Researcher: The target is the bacterial tRNA threonylcarbamoyladenosine biosynthesis protein TsaE: MKKELRLQEIQKIQLNLQKPCLVFLYGDLGAGKTTLSQSIINNQLSGKVSVTSPTYVYYNRYEDIYHFDLYRIRDYDEFVSIGGEEILDNNDGIILIEWPELLEKYYTPDIKIILSKTQDNLKREIEIESIIPQNHCFG

The starting nanobody, numbered sequentially along its chain, is: DVQLVESGGGLVQPGGSLRLSCAASESFSYFRQMAWYRQGPGEQRELVAVIYRDDSTVYADSVKGRFTISRDNAKNMVYLLMSNLRPEDTAVYYCNRRNRNPWGQGTQVTVSS

Folding the sequences together gives this model.
């Protein structure tokens, strides 16, 4: 799926994620990755939690959802040292990874999301790719 | 790194059965979940079946009722019993502990008359 959206419309995107799900979010600084991640978390949890950026703490947890930002992680060994490998290998919920490039050698995501800036500063292009199509039933 | 070796594929007629095996270099009981995937010619790799640590299972709709995932922790094996095979089940089949690289070489299943 490929779409052009206004920044405020990113907050309204609804994704039908089937658990467990690993999501890689790509895009440059200011492309809207954190806004989209917050929207996904809020939708999954019906707005029950205050969602904050994990850039300086590497990840936050909201029930069975993990939200990583790997911008400041240098390499895979550092990802392991913060407990990231254990979290990903034991995922029974949703894991959202901003700046996932260092993980590409080690993990295949279920979904890739690519956010790009456009000529209009108020708009973004979003591309959502299902890499491993899933048809999970919960229950 | 955990190494996974798939086996048991082959040529089978429509309606036939095969059992695929997945051997791991480390115990499966250590991991919460294992899965089978498949990739047909020119297709994306798709999830076929998952077995969780508590032995609950999930199947793709296209194989539900025909395929059974199971494991034997004593032998460090995961299996996929495929029954009533159809030409559209033709693919390379892979096992994996969900989302983890590297993937094995897979085992080819070909369903043709």
């Amino acid at each position: 799926m490929k779409k052009e959206l206004r920044l405020q419309e990113i907050q309204k995107i609804q994704l039908n994620l089937q658990k467990p799900c690993l999501v890689f979010l790509y895009g440059d600084l200011g492309a809207g990755k954190t806004t989209l991640s917050q929207s996904i978390i809020n939708n999954q949890l019906s707005g029950k939690v205050s969602v904050t950026s994990p850039t300086y703490v590497y990840y936050n947890r909201y029930e069975d959802i993990y939200h990583f930002d790997l911008y400041r992680i240098r390499d895979y060994d550092e990802f392991v040292s913060i407990g990231g490998e254990e979290i990903l290998d034991n995922n029974d919920g949703i894991i959202l990874i901003e700046w996932p490039e260092l993980l590409e050698k080690y993990y295949t995501p279920d979904i890739k999301i690519i956010l790009s800036k456009t000529q209009d500063n108020l708009k973004r292009e979003i591309e959502i790719e299902s890499i491993i199509p899933q048809n999970h039933c919960f229950g | 790194d955990v190494q996974l070796v798939e086996s048991g594929g082959g040529l089978v007629q429509p309606g036939g059965s095969l059992r695929l095996s997945c051997a791991a270099s480390e115990s499966f009981s250590y991991f919460r979940q294992m899965a089978w995937y498949r990739q047909g010619p020119g297709e994306q790799r798709e999830l076929v079946a998952v077995i969780y640590r508590d032995d609950s299972t999930v199947y793709a709709d296209s194989v539900k009722g025909r395929f059974t995932i199971s494991r034997d922790n004593a032998k460090n094996m995961v299996y996929l019993l495929m029954s009533n095979l159809r030409p559209e089940d033709t693919a390379v089949y892979y096992c994996n502990r969900r989302n983890r690289n590297p993937w094995g070489q897979g085992t080819q299943v070909t369903v043709s008359s």

Modeller: All structures and binding outcomes here are computed predictions, not measurements.

Researcher: The first candidate is R100M. In CDR3, Arg100 forms salt bridges with the target's Glu85 and Asp89, hydrogen-bonds to Tyr76 and rests against Tyr107. How does methionine fare?

Modeller: It is inferior by the score, so the starting design remains the baseline. No reliable binding geometry emerges, probably because neutral methionine cannot pair with the acidic residues.

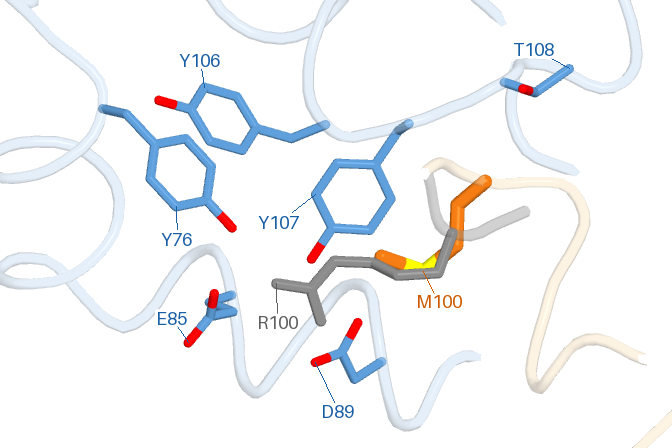
R100M is overlaid on the baseline pose near target Tyr76, Glu85, Asp89 and Tyr107, with the old side chain gray, the new one orange and target residues blue. The close-ups each come from a single predicted structure, whose polar contacts are dashed; the discussion ignores those that don't recur across predictions.

Researcher: What about R32N and Q33R in CDR1, with R98F in CDR3? Arg32 touches target Asn90, Gln33 bonds to target Asn91's backbone, and Arg98 engages target Pro20 and Asp110.

Modeller: The predicted effect is positive, and this becomes the baseline. Asn32 still touches Asn90, while Arg33 keeps the backbone bond and adds a salt bridge to target Asp92. Phe98 gives up arginine's polar contacts but still lies against Pro20. Charge pairing and nonpolar packing may both help, though their contributions cannot be separated.

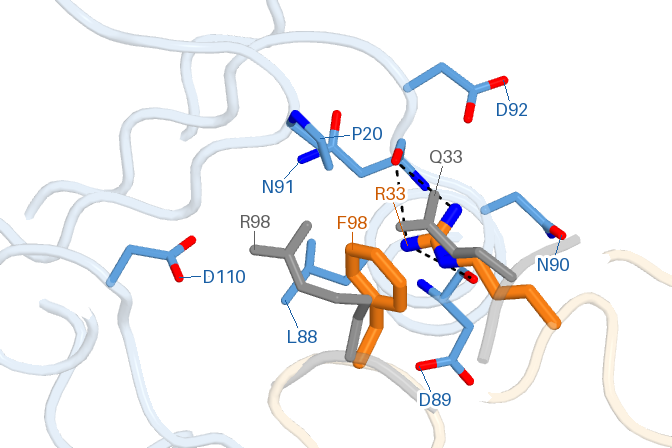
Q33R and R98F are shown with target Pro20, Asn91, Asp92 and Asp110.

Researcher: Next come Y52I and Y59F in CDR2, with N101T in CDR3. The tyrosines graze target Asp92 and Cys137, respectively. Asn101 nestles along target residues Glu104 to Thr108, hydrogen-bonding mostly to backbone.

Modeller: This is predicted to destabilize the complex greatly, and the binder's placement becomes uncertain. Threonine may not reproduce asparagine's bonding network, but the tyrosine replacements could also matter.

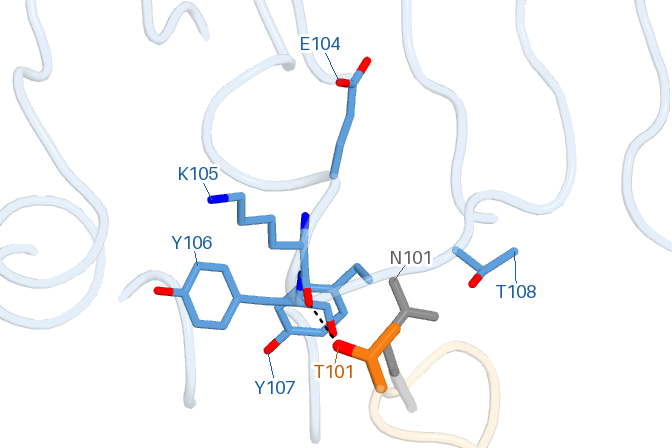
N101T is shown beside target residues Glu104 to Thr108.

Researcher: And F31I in CDR1, with D55G and V58N in CDR2? Only Val58 has a steady partner, target Phe138.

Modeller: The candidate is superior by the score, so all three mutations carry forward. Asn58 brushes target Cys137 and Gly139, while Ile31 and Gly55 make no lasting contact. The binder's Arg33 gains a bond to target Leu88's backbone, and its Asn32 loses packing against target Asn90. The loops may settle differently, but no single mutation can be credited.

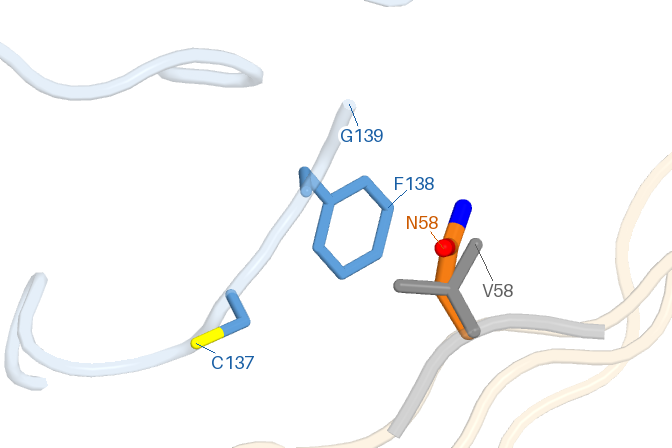
V58N is shown with target Cys137, Phe138 and Gly139.

Researcher: Consider Y52T, Y59W and R100Q. Tyr52 now hydrogen-bonds to target Asp92, Tyr59 skims target Cys137, and Arg100 pairs with target Glu85 and Asp89.

Modeller: The predicted effect is strongly negative, with no dependable pose. Glutamine can hydrogen-bond but has no charge, so lost salt bridges are a plausible cause, alongside the CDR2 changes.

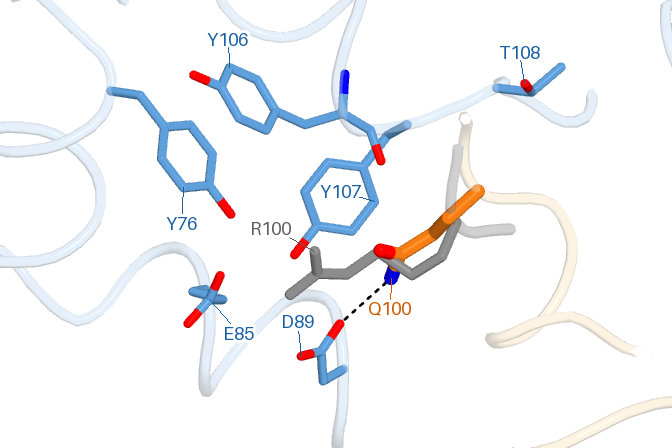
R100Q is shown near target Glu85, Asp89 and Tyr107.

Researcher: What does M34L do? Met34, in CDR1, has no consistent target contact.

Modeller: The score is essentially unchanged, and the baseline keeps methionine. Leu34 finds no steady partner either, which may explain the tolerance, although the binder's Tyr52 loses its hydrogen bond to target Asp92.

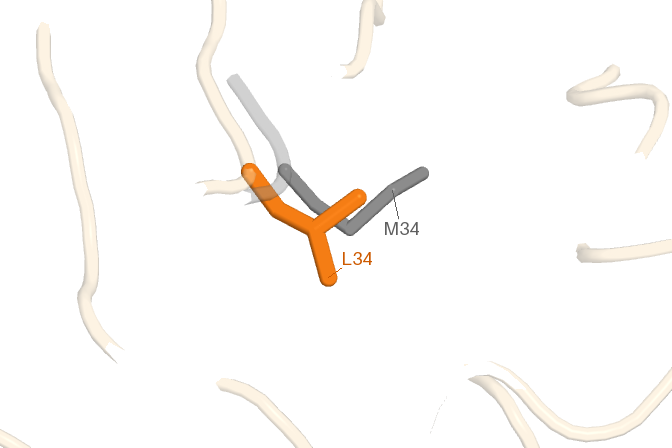
M34L is shown with no target residue close enough to draw.

Researcher: How about R97H, F98Y and R100Y, all in CDR3? Arg97 pairs with target Asp89, Phe98 touches target Pro20 and Phe138, and Arg100 bridges target Glu85 and Asp89.

Modeller: That candidate is far inferior by the score and cannot be placed with confidence. Removing both arginines probably leaves the acidic patch without a complementary charge, though the change at position 98 may contribute.

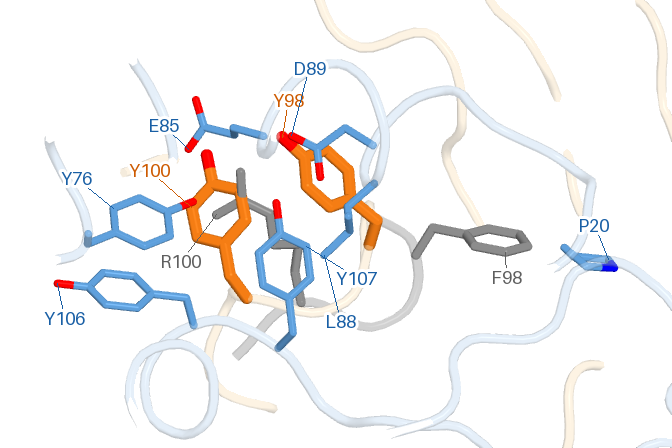
R100Y and F98Y are overlaid on the baseline pose near target Pro20, Glu85, Asp89 and Tyr107.

Researcher: Take R33K alone. Arg33 bonds to the target backbone at Leu88, Asp89 and Asn91, leans on Asn90 and forms a salt bridge with Asp92.

Modeller: It is predicted to destabilize the complex substantially. Lys33 keeps the Asn91 bond and touches target Pro20, but loses arginine's other contacts. Target Asp92 also bonds to the binder's Asn32 instead of its Tyr52. Charge alone seems insufficient: arginine's broad guanidinium group can span acceptors that lysine's compact amine cannot.

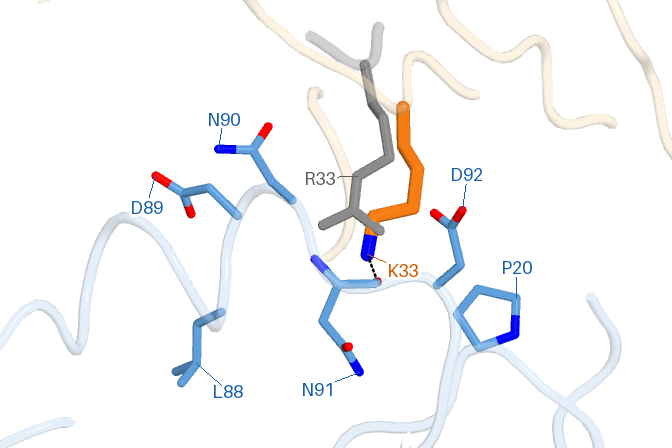
R33K is shown with target Pro20 and Leu88 to Asp92.

Researcher: What happens with V50W? Val50, in CDR2, sits against target Phe138.

Modeller: The predicted effect is about neutral, so valine stays. Trp50 only grazes target Pro20. The binder's Asn99 gains packing against target Leu22 while its Leu47 loses target Phe138, and these shifts may cancel.

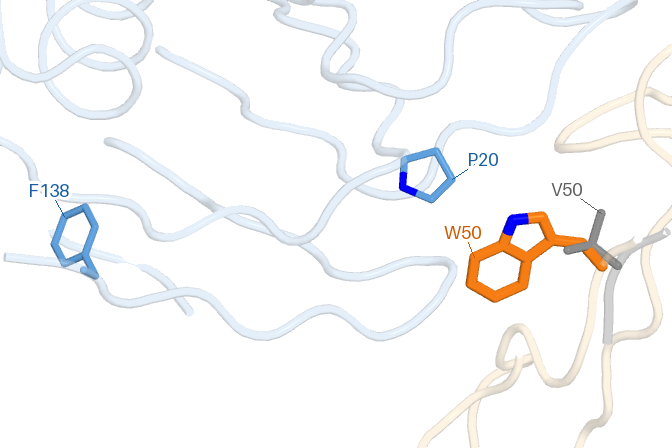
V50W is shown with target Pro20 and Phe138.

Researcher: And N101D? Asn101 hydrogen-bonds to the target backbone at Glu104, Tyr106 and Tyr107, and also to Thr108.

Modeller: By the score it is far inferior, and no trustworthy pose results. Aspartate has nearly the same shape, but swaps the amide's hydrogen-bond donor for a negatively charged oxygen, likely a poor partner for backbone carbonyls.

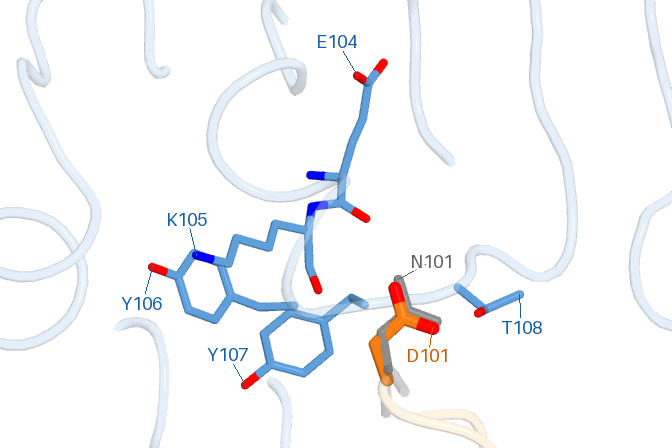
N101D is overlaid on the baseline pose beside target residues Glu104 to Thr108.

Researcher: Another candidate combines V50H, F98P and R100K. Val50 and Phe98 touch target Phe138, Phe98 also meets target Pro20, and Arg100 engages target Glu85, Asp89 and Tyr107.

Modeller: A large negative effect is predicted. Lys100 retains the salt bridges, though not the hydrogen bond to Tyr107. His50 meets Pro20, Pro98 has no steady contact, and the binder's Arg33 loses its bonds to target Leu88 and Asp89. Proline may distort CDR3, so lysine cannot be judged separately.

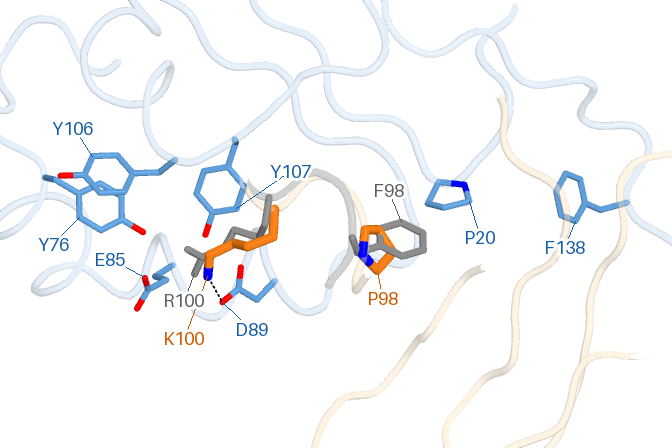
R100K and F98P are shown with target Pro20, Glu85, Asp89 and Phe138.

Researcher: What about F28I? Phe28, in CDR1, makes no lasting contact with the target.

Modeller: It is predicted to stabilize the complex and joins the baseline. Ile28 also lacks a steady partner, while the binder's framework Glu46 gains packing against target Pro133. The contacts do not clearly explain the improvement.

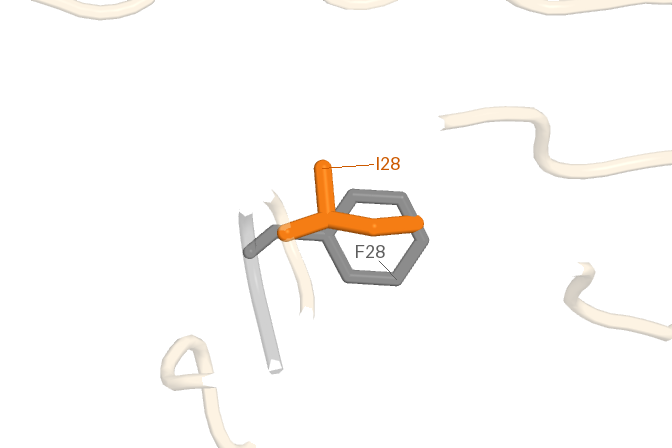
F28I is shown with no target residue near enough to include.

Researcher: Now N32D, R33K and Y52K. Asn32 hydrogen-bonds to target Asn90, Arg33 holds the target stretch from Leu88 to Asp92, and Tyr52 bonds to that same Asp92.

Modeller: Together they are far inferior by the score. Both lysines form salt bridges with Asp92, but Asp32 scarcely reaches Asn90, and the backbone bonds to Leu88 and Asp89 disappear. This again suggests that charge cannot replace arginine's network.

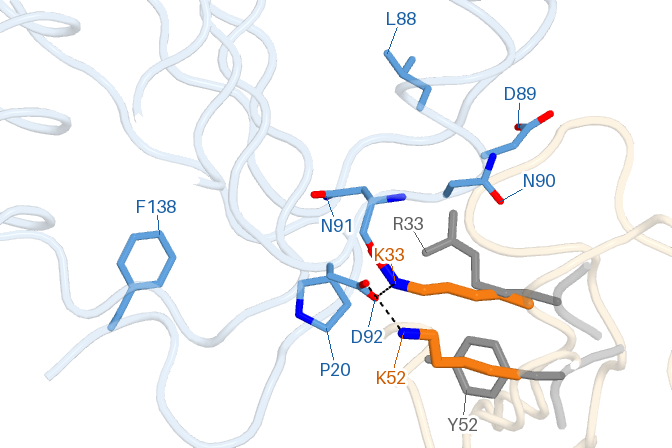
R33K and Y52K are shown beside target residues Leu88 to Asp92.

Researcher: How do R33N, Y59V and R97N fare? Arg33 has that same network, while Tyr59 and Arg97 lightly touch target Cys137 and Asp89, respectively.

Modeller: They are predicted to destabilize the complex severely, leaving its geometry unresolved. Asparagine is probably too short to stand in for Arg33, and losing positive charge near the target's acidic residues may compound that.

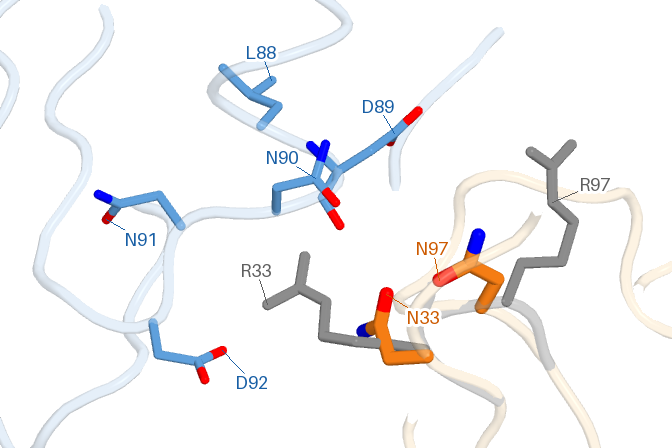
R33N and R97N are overlaid on the baseline pose near target residues Leu88 to Asp92.

Researcher: And Y52F, F98W and R100A? Tyr52 bonds to target Asp92, Phe98 rests on target Pro20, and Arg100 pairs with target Glu85 and Asp89.

Modeller: The predicted effect is large and negative, without a reliable pose. Alanine cannot form salt bridges, phenylalanine lacks tyrosine's hydroxyl and tryptophan adds bulk. Any of these could contribute.

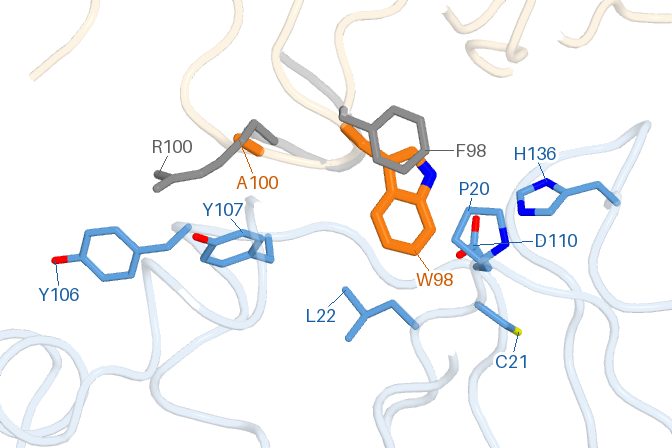
F98W and R100A are shown with target Pro20, Leu22, Tyr107 and Asp110.

Researcher: I31F, R33Q and N58V restore starting residues. Ile31 has no steady partner, Arg33 engages target Leu88 to Asp92, and Asn58 now lies against target Phe138.

Modeller: This candidate is far inferior by the score, and its placement is uncertain. Losing Arg33's network is a likely factor, though the other reversions are not isolated.

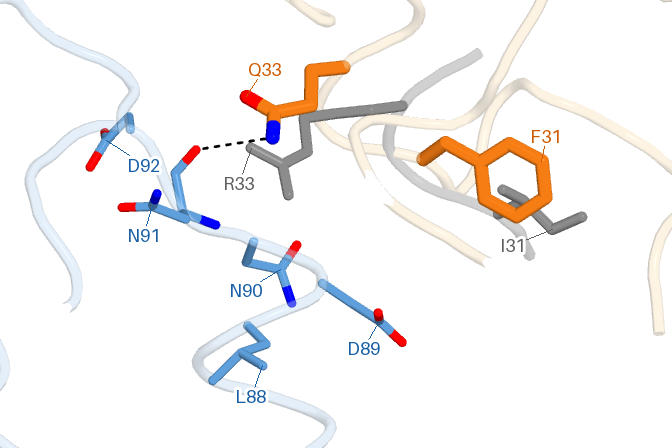
R33Q and I31F are shown near target residues Leu88 to Asp92.

Researcher: Which design is best overall?

Modeller: The one carrying F28I, F31I, R32N, Q33R, D55G, V58N and R98F. It is far superior to the start by the score, with a confidently predicted interface.

Its sequence is: DVQLVESGGGLVQPGGSLRLSCAASESISYINRMAWYRQGPGEQRELVAVIYRDGSTNYADSVKGRFTISRDNAKNMVYLLMSNLRPEDTAVYYCNRFNRNPWGQGTQVTVSS

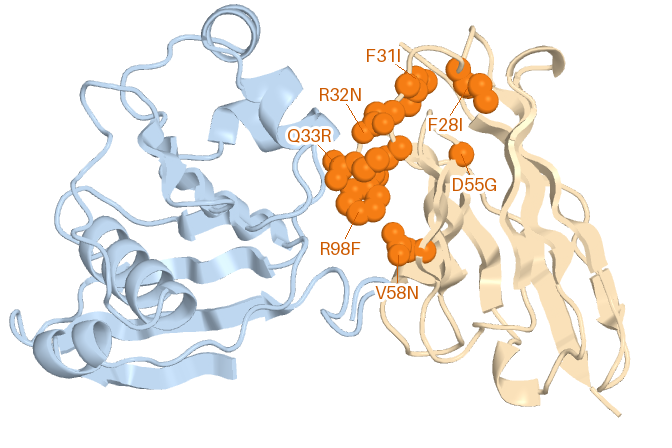
The whole final complex is shown with the target pale blue, the binder pale orange and side chains that differ from the start as orange spheres.

Researcher: So what does this target want from a binder?

Modeller: The predictions favor three polar anchors, each supported by a single mutation. Arg33 spans the target's backbone around Leu88 to Asn91 and pairs with its Asp92. Arg100 supplies positive charge to target Glu85 and Asp89. Asn101 offers a neutral amide to target Glu104 through Thr108.

Around these, the modelled binder uses Tyr52 to hydrogen-bond with target Asp92, Asn99 and Trp103 to hold target Thr108, and nonpolar Phe98 and Val50 to cover target Pro20 and Phe138. Their individual importance is less certain. Isoleucine is favored over phenylalanine at binder position 28, apparently indirectly.

The predictions argue against removing the charge at binder position 100, putting an acid at 101, or treating lysine as equivalent to arginine at 33.